Client: The target is a type II toxin-antitoxin system RelE/ParE family toxin from Rhizobium.

Target sequence: MVAYRFYARADEAQDKIWSDTVEASGEKPADACILGLHAYLQRLCRDRLIWRRLPQRLAVQRSAYIGRYEHHYVFLREFDSGDLGVMSVLQNV

Starting nanobody: QVQLQESGGGLVQAGGSLRLSCAASGRTFGIFAMGWFRQAPGKEREFVAAVFLSGGRPYNADSVKGRFTISRDNAKNTVSLQMNSLKPEDTAVYYCAAHTKNSRTRTYSAYWGQGTQVTVSS

The predicted pose of the binder on its target:
């Protein structure tokens, strides 16, 4: 079993991305976006080598990473358990 | 706590078709999506397709778009992958995945089947 956890801010951002995409393009594109995001996060959980570190001068957390999925940045951490944490999701406009 | 059983793999000539099935059992209440990943020899497991169990549109990886169709049966927690126009590059072990969410902890997990071999010959 592979697990990852969203911070409250990231969970709220995911909900907003879904609702904004529904308004702009409809439910089908919104569902595809969310499924694709989770497929990307599952890939990260399976392959630690593709995690991109944030530069030390910019990192808030000792184990801070950044990923990009389509038009979004995901800000990530590693918990002491080894689980992936999703701290925030930002739209790259 | 979720068990997944795949079926339908095998050997097929290029241009042919196969249909994979996967059934989820056990504590299935938290499953929000099911899908397929694949792993070819010497490569990492890659996403193939997924669908929300509460409805909505399936999502396919670009490499299989237009050739593979994922479908679901909500009454049975079953998904199928119809694979058409198969290419040798599609040769892999195909794994069913069930995506679960615990909303109280915002924790996402994936459960995996044992995999089924698909071999596409030239």
């Amino acid at each position: 079993m592979v697990a990852y956890r969203f911070y409250a801010r990231a969970d709220e951002a995911q909900d907003k991305i879904w609702s904004d995409t529904v308004e702009a393009s409809g439910e089908k594109p919104a569902d595809a976006c969310i499924l694709g995001l989770h497929a990307y996060l599952q890939r990260l959980c399976r392959d630690r080598l593709i995690w991109r570190r944030l530069p030390q001068r910019l990192a808030v957390q000792r184990s801070a990473y950044i990923g990009r999925y389509e038009h979004h940045y995901v800000f990530l951490r590693e918990f002491d358990s080894g689980d992936l944490g999703v701290m925030s999701v930002l739209q790259n406009v | 706590q979720v068990q997944l059983q795949e079926s339908g793999g095998g050997l097929v000539q290029a241009g042919g078709s196969l249909r994979l099935s996967c059934a989820a059992s056990g504590r299935t209440f938290g499953i929000f999506a099911m899908g397929w990943f694949r792993q070819a020899p010497g490569k990492e497991r890659e996403f193939v397709a997924a669908v929300f169990l509460s409805g909505g549109r399936p999502y396919n990886a670009d490499s299989v778009k237009g050739r593979f169709t994922i479908s679901r049966d909500n009454a049975k927690n079953t998904v199928s992958l119809q694979m058409n126009s198969l290419k040798p590059e599609d040769t892999a072990v195909y794994y069913c995945a069930a995506h679960t969410k615990n909303s109280r902890t915002r924790t996402y997990s994936a459960y995996w089947g044992q995999g089924t071999q698909v071999t596409v010959s030239s």

Consultant: Every structure and binding outcome here comes from computational prediction rather than measurement.

Client: Numbering each chain sequentially, what does the binder substitution Y108L do in the first round?

Consultant: Predicted affinity falls. In CDR3, Y108 pairs its backbone with target Y4, rests against Y4, F6 and H38, and hydrogen-bonds to Q14. The variant cannot be placed reliably, but leucine lacks both the ring and the hydroxyl that probably suit this site.

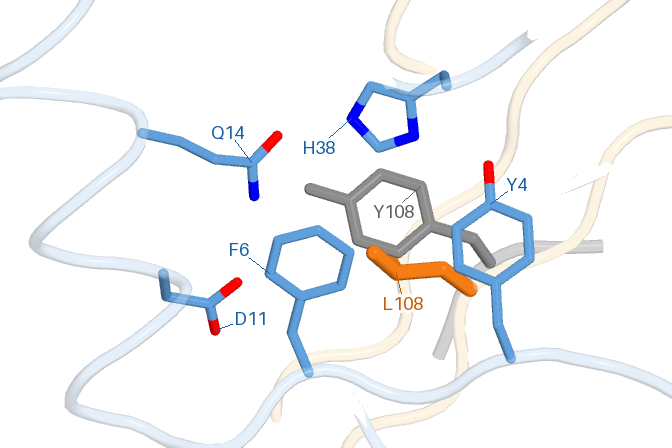
Y108L beside target Y4, F6, Q14 and H38, with the old side chain gray, the new orange and target residues blue. Only one of the repeated predictions is pictured each time, with dashes for its possible hydrogen bonds; a bond that most other predictions lack is treated as absent in the text.

Client: What about Y59F with R106S?

Consultant: The pair is expected to reduce affinity, and its binding geometry is uncertain. In CDR2, Y59 hydrogen-bonds to target Y69, while CDR3's R106 lies along target F6, Y7, A8 and D11. Losing either the hydroxyl or the long cationic side chain could be responsible.

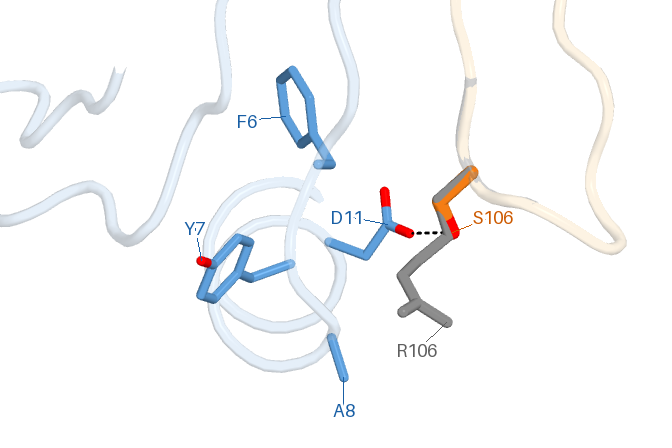
R106S beside target F6, Y7, A8 and D11.

Client: And Y59F with A110G?

Consultant: This is expected to be a weaker binder than the start. A110 in CDR3 forms a backbone hydrogen bond with target V2. Glycine might loosen that pairing, but there is no dependable model, and binder Y59 loses its hydroxyl too.

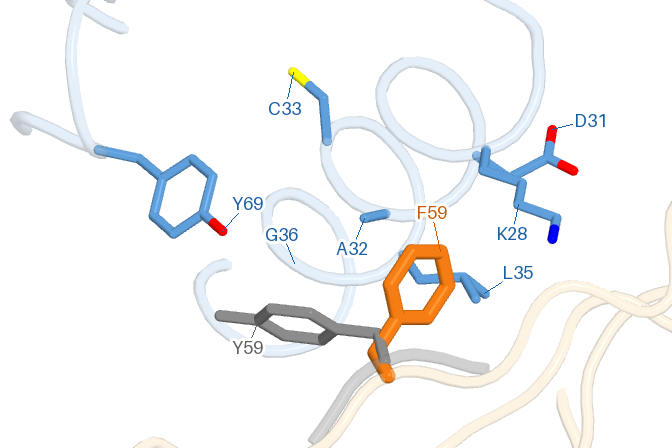
Y59F, overlaid on the earlier pose, near target A32, L35 and Y69.

Client: How do F52D and Y59E fare?

Consultant: Predicted affinity drops, with no clear binding arrangement. Both CDR2 rings cover a target helix, F52 at D31, I34 and L35, and Y59 at A32, L35 and G36. Two carboxylates plausibly suit this largely nonpolar patch poorly, especially beside acidic D31.

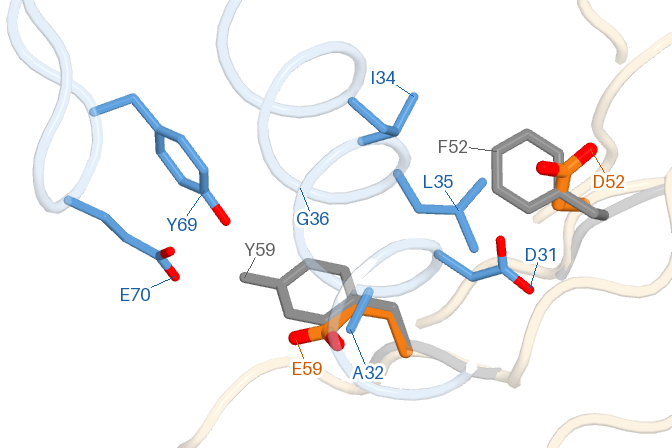
F52D and Y59E, overlaid on the earlier pose, near target D31, L35 and Y69.

Client: What happens with F52L and R106G?

Consultant: They are expected to reduce affinity. Leucine keeps a hydrophobic group where F52 meets target L35, while glycine removes R106's side chain and may loosen its backbone pairing with target F6. The complex is too uncertain to show new contacts, and the effects are inseparable.

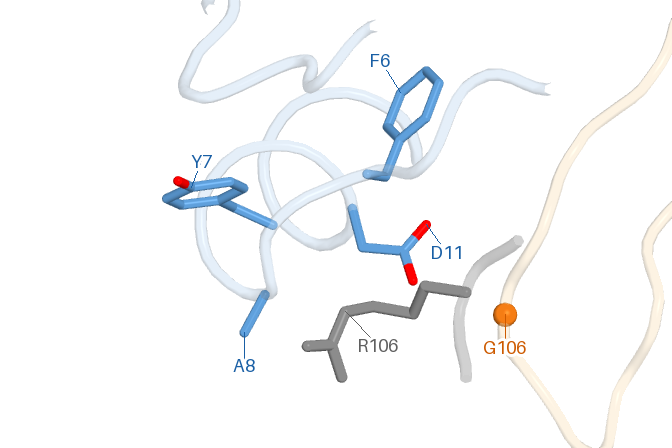
R106G beside target F6, Y7, A8 and D11.

Client: And Y108F with Y111F?

Consultant: Predicted affinity falls, leaving the start as the current lead. Binder Y111 has no lasting target contact, whereas Y108 bonds to target Q14. That makes its hydroxyl the likelier loss, though no trustworthy structure confirms it.

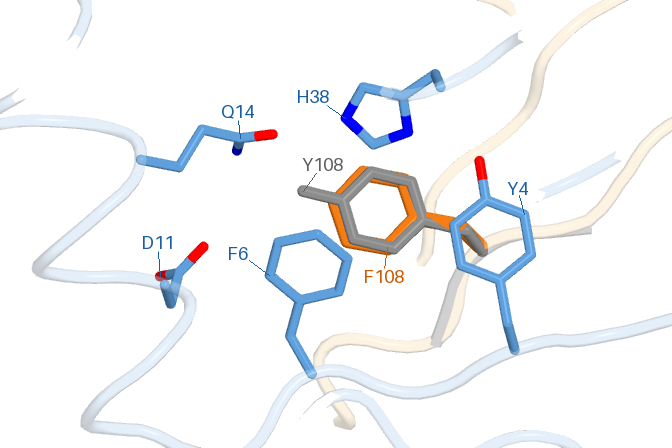
Y108F beside target Y4, F6, Q14 and H38.

Client: What do F32W and A110L do?

Consultant: Predicted affinity rises sharply, and both enter the current lead. In CDR1, F32 only grazes target H38, but tryptophan lies against L35 and H38. Binder L110 reaches target Q42, although its backbone bond to V2 is absent here. Elsewhere, binder H99 and R45 lose packing against target Q42 and R46, and binder E44 no longer sits near like-charged target D47. The larger hydrophobic side chains probably fill spare room, but neither earns the credit alone.

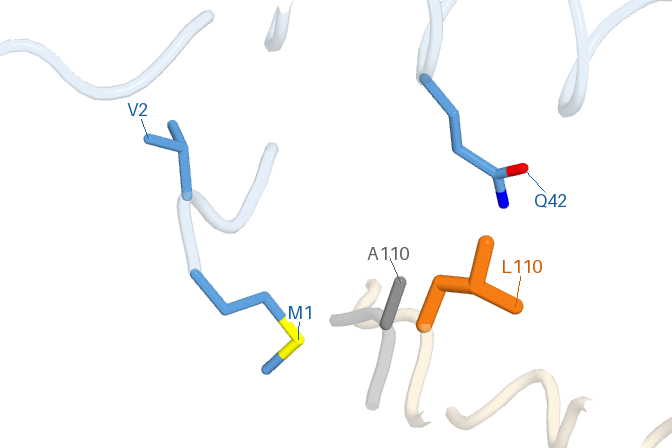
A110L beside target M1, V2 and Q42.

Client: On that design, what about A33V and R57K?

Consultant: The result is expected to be a much weaker binder, and cannot be positioned confidently. R57 in CDR2 forms a salt bridge with target E27, while A33 in CDR1 skims target L35. Lysine may not reproduce arginine's reach, or valine may crowd its surroundings.

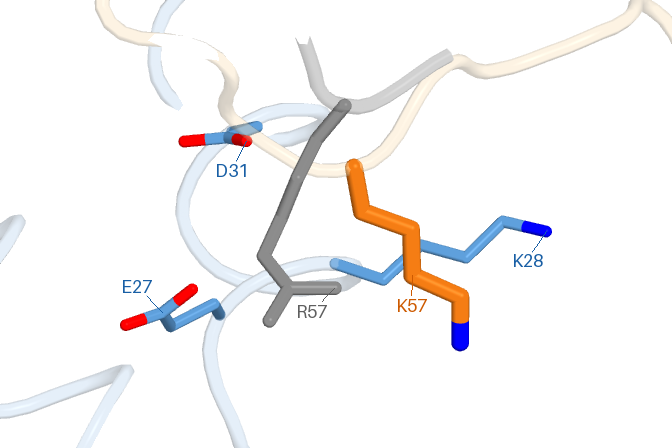
R57K, overlaid on the earlier pose, near target E27, K28 and D31.

Client: How about T105Y with T107M?

Consultant: These CDR3 substitutions are expected to reduce affinity. Position 105 only brushes target R5 either way, while methionine turns glancing contact into packing against target A3 and R5. The contacts do not explain the decline.

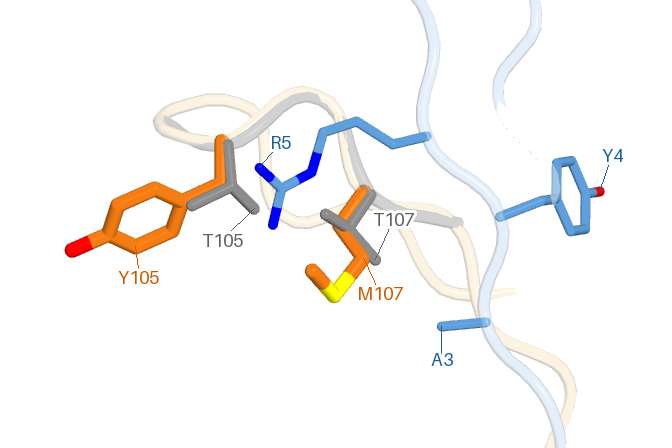
T105Y and T107M beside target A3, Y4 and R5.

Client: And G55T with T107R?

Consultant: They are expected to enhance affinity, and both are carried forward. T55 brings CDR2 into light contact with target D31, and R107 extends toward target M1 and D83. Binder Y59 gains packing against target K28 and D31 and a hydrogen bond to D31, while binder F52 leaves target I34. Attraction to acidic D83 or the CDR2 adjustment could account for the gain.

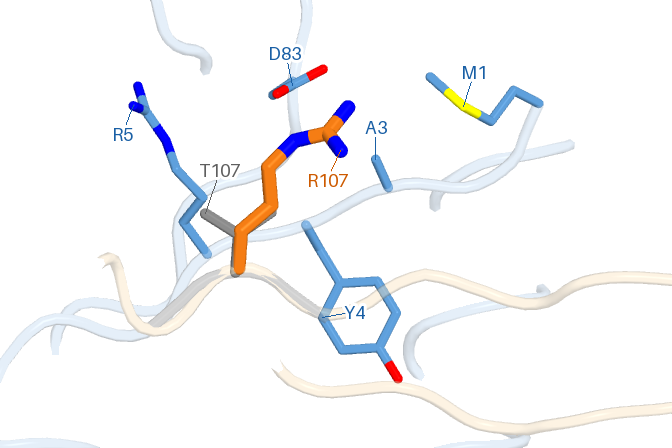
T107R beside target A3, R5 and D83.

Client: What comes of Y108F and L110Y?

Consultant: Predicted affinity falls steeply. F108 keeps its backbone pairing and packing but loses the bond to target Q14. Y110 retains contact with target V2 and Q42 and adds a bond to H38's backbone. Among other shifts, binder W32 leaves target L35, and binder H99 trades its bond with target Q42 for one with Y4. Either the missing hydroxyl or the added bulk may be costly.

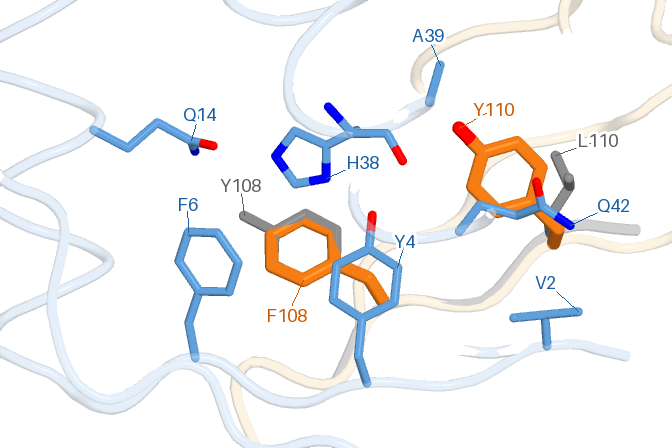
Y108F and L110Y beside target V2, Q14, H38 and Q42.

Client: What about R106Y and S109D?

Consultant: That variant is expected to be a far weaker binder. Y106 keeps the backbone pairing with target F6 but loses arginine's additional bond there, its contact with Y7 and its positive charge near D11. Those losses seem the likelier cause, since binder D109, like serine, just skims target V2 and A3, though its charge could matter.

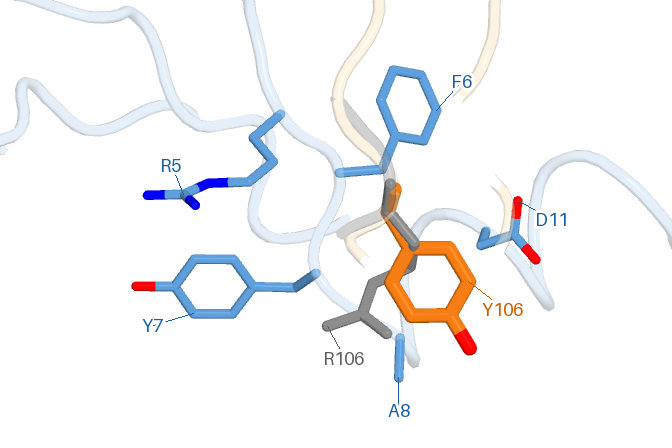
R106Y beside target F6, Y7, A8 and D11.

Client: And P58Q alone?

Consultant: Predicted affinity is essentially unchanged, so proline stays. It has no persistent target contact, and the backbone hydrogen bond that Q58 makes to target K28 apparently adds little.

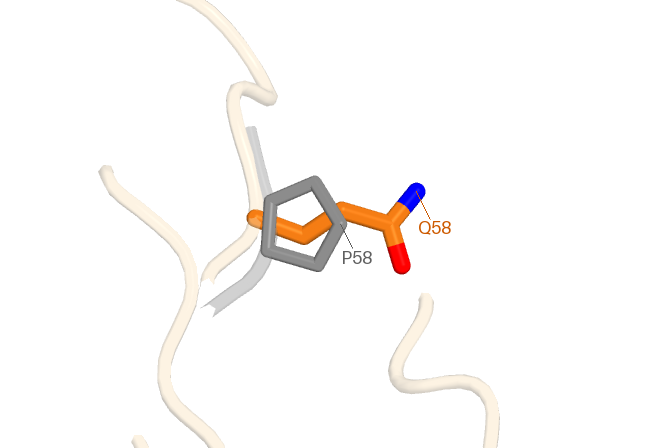
P58Q, with no target residue close enough to draw.

Client: How does R106E with Y108F turn out?

Consultant: It is expected to reduce affinity greatly, with no reliable placement. In the current lead's geometry, glutamate would put negative charge near target D11, and phenylalanine would forfeit the bond to target Q14. Both could hurt.

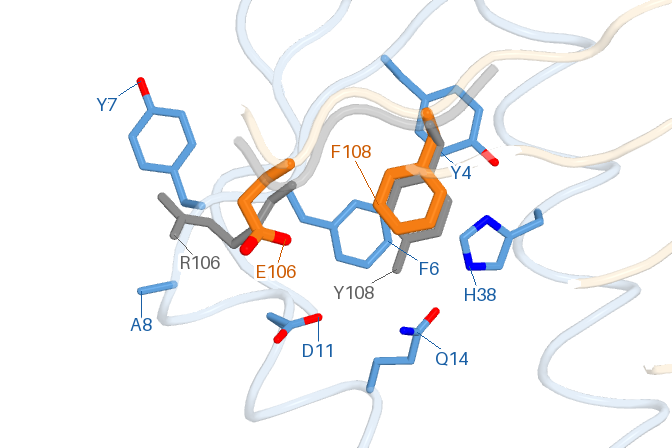
R106E and Y108F beside target F6, D11 and Q14.

Client: And Y59F with Y108L?

Consultant: Predicted affinity plunges, and the new contacts are uncertain. Binder Y59 now hydrogen-bonds to target D31 and the backbone of K28, while Y108 sits against target Y4, F6 and H38. Removing both hydroxyls and one ring plausibly undermines both loops' hold.

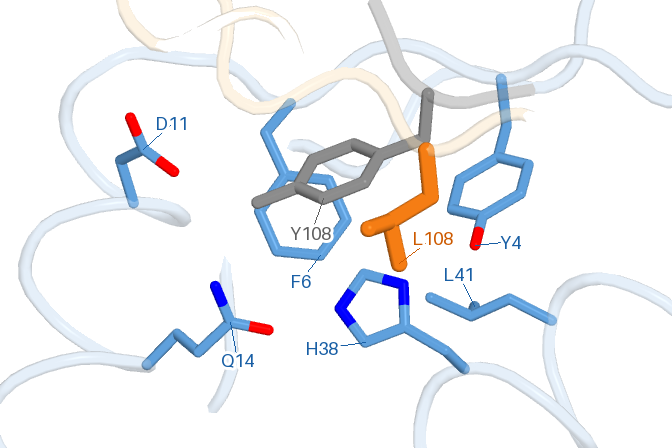
Y108L, overlaid on the earlier pose, near target Y4, F6, Q14 and H38.

Client: What does F52Q do?

Consultant: By itself, it is expected to make a much weaker binder. F52 rests on target D31 and L35, whereas glutamine merely grazes D31. Binder Y59 also loses its packing against target K28 and D31 and its bond to D31. A sizeable polar side chain may be unwelcome beside hydrophobic L35.

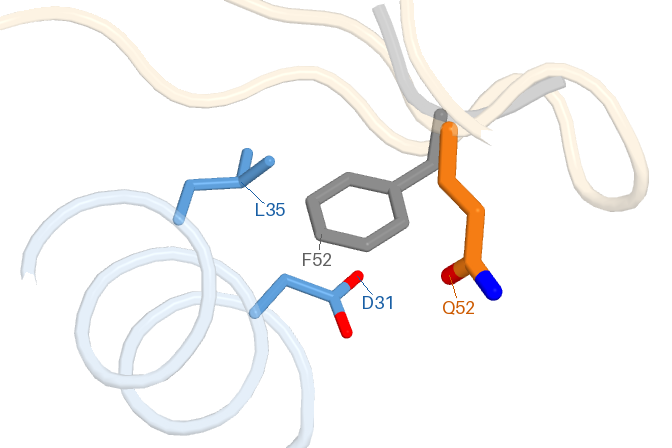
F52Q beside target D31 and L35.

Client: What about W32F and R107K?

Consultant: Predicted affinity falls heavily. Phenylalanine loses the hold that tryptophan has on target I34, L35 and H38. Lysine gains packing against target A3 and R5 and a salt bridge to D83, so the smaller ring is the likelier culprit, although this round does not isolate it.

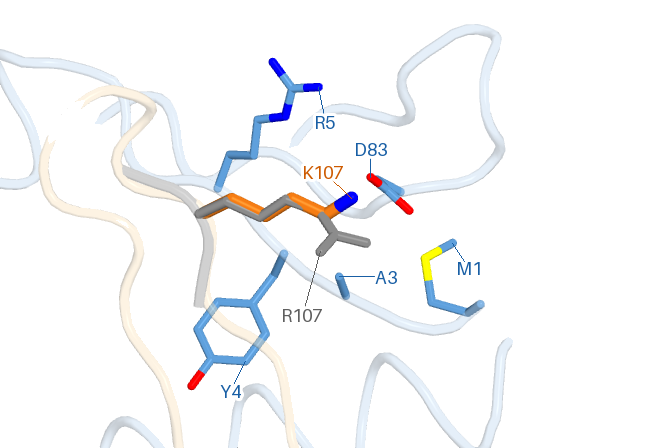
R107K beside target A3, R5 and D83.

Client: And T55N with P58W?

Consultant: Predicted affinity holds about level, and neither is kept. N55 gives up a faint contact with target D31, and W58 only brushes target K28, consistent with both sitting at the edge of this interface.

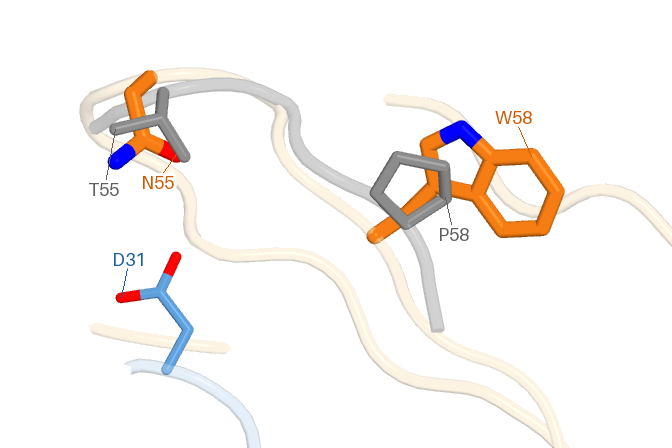
T55N and P58W with target D31.

Client: What does F52A do?

Consultant: Predicted affinity rises, and alanine joins the current lead. It gives up the ring's packing against target D31 and L35, keeping only slight contact with L35. However, binder T55 now hydrogen-bonds to target D31, framework F47 meets target A39, and framework R45's backbone bonds to target R46. Binder Y59 loses the same contacts as with F52Q, so those cannot explain the difference. Perhaps a small nonpolar residue lets its neighbours settle without glutamine's polar penalty.

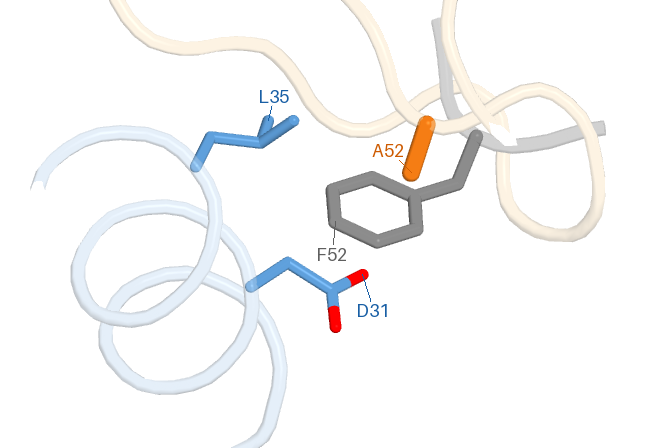
F52A beside target D31 and L35.

Client: Which design is best overall?

Consultant: The one carrying F32W, F52A, G55T, T107R and A110L. It is expected to be a much stronger binder than the start, and its interface is modelled with confidence.

Its sequence: QVQLQESGGGLVQAGGSLRLSCAASGRTFGIWAMGWFRQAPGKEREFVAAVALSTGRPYNADSVKGRFTISRDNAKNTVSLQMNSLKPEDTAVYYCAAHTKNSRTRRYSLYWGQGTQVTVSS

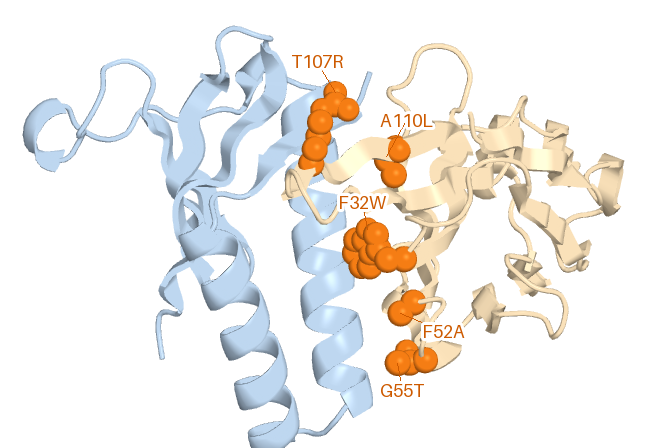
The whole final complex, with the target pale blue, the binder pale orange and side chains that differ from the start as orange spheres.

Client: So what does this target want from a binder?

Consultant: The predictions favor a CDR3 whose backbone at 106, 108 and 110 pairs with the target strand at F6, Y4 and V2. They prefer arginine at 106 near target D11, tyrosine at 108 reaching target Q14, and leucine at 110 against target Q42. Along the target helix, they favor binder W32 and Y59 around L35, with a small alanine at 52 and T55 bonding to target D31. Positive side chains complement the target's acids: binder R57 meets E27 and D31, K101 meets D11, and R107 meets D83.

They argue against glutamine at binder position 52, acids at 52, 59 or 106, shrinking W32, replacing R106, and removing the hydroxyl of Y108 or Y59. Of these preferences, only alanine over phenylalanine over glutamine at 52 rests on single substitutions; the rest are inferred from paired changes and modelled contacts.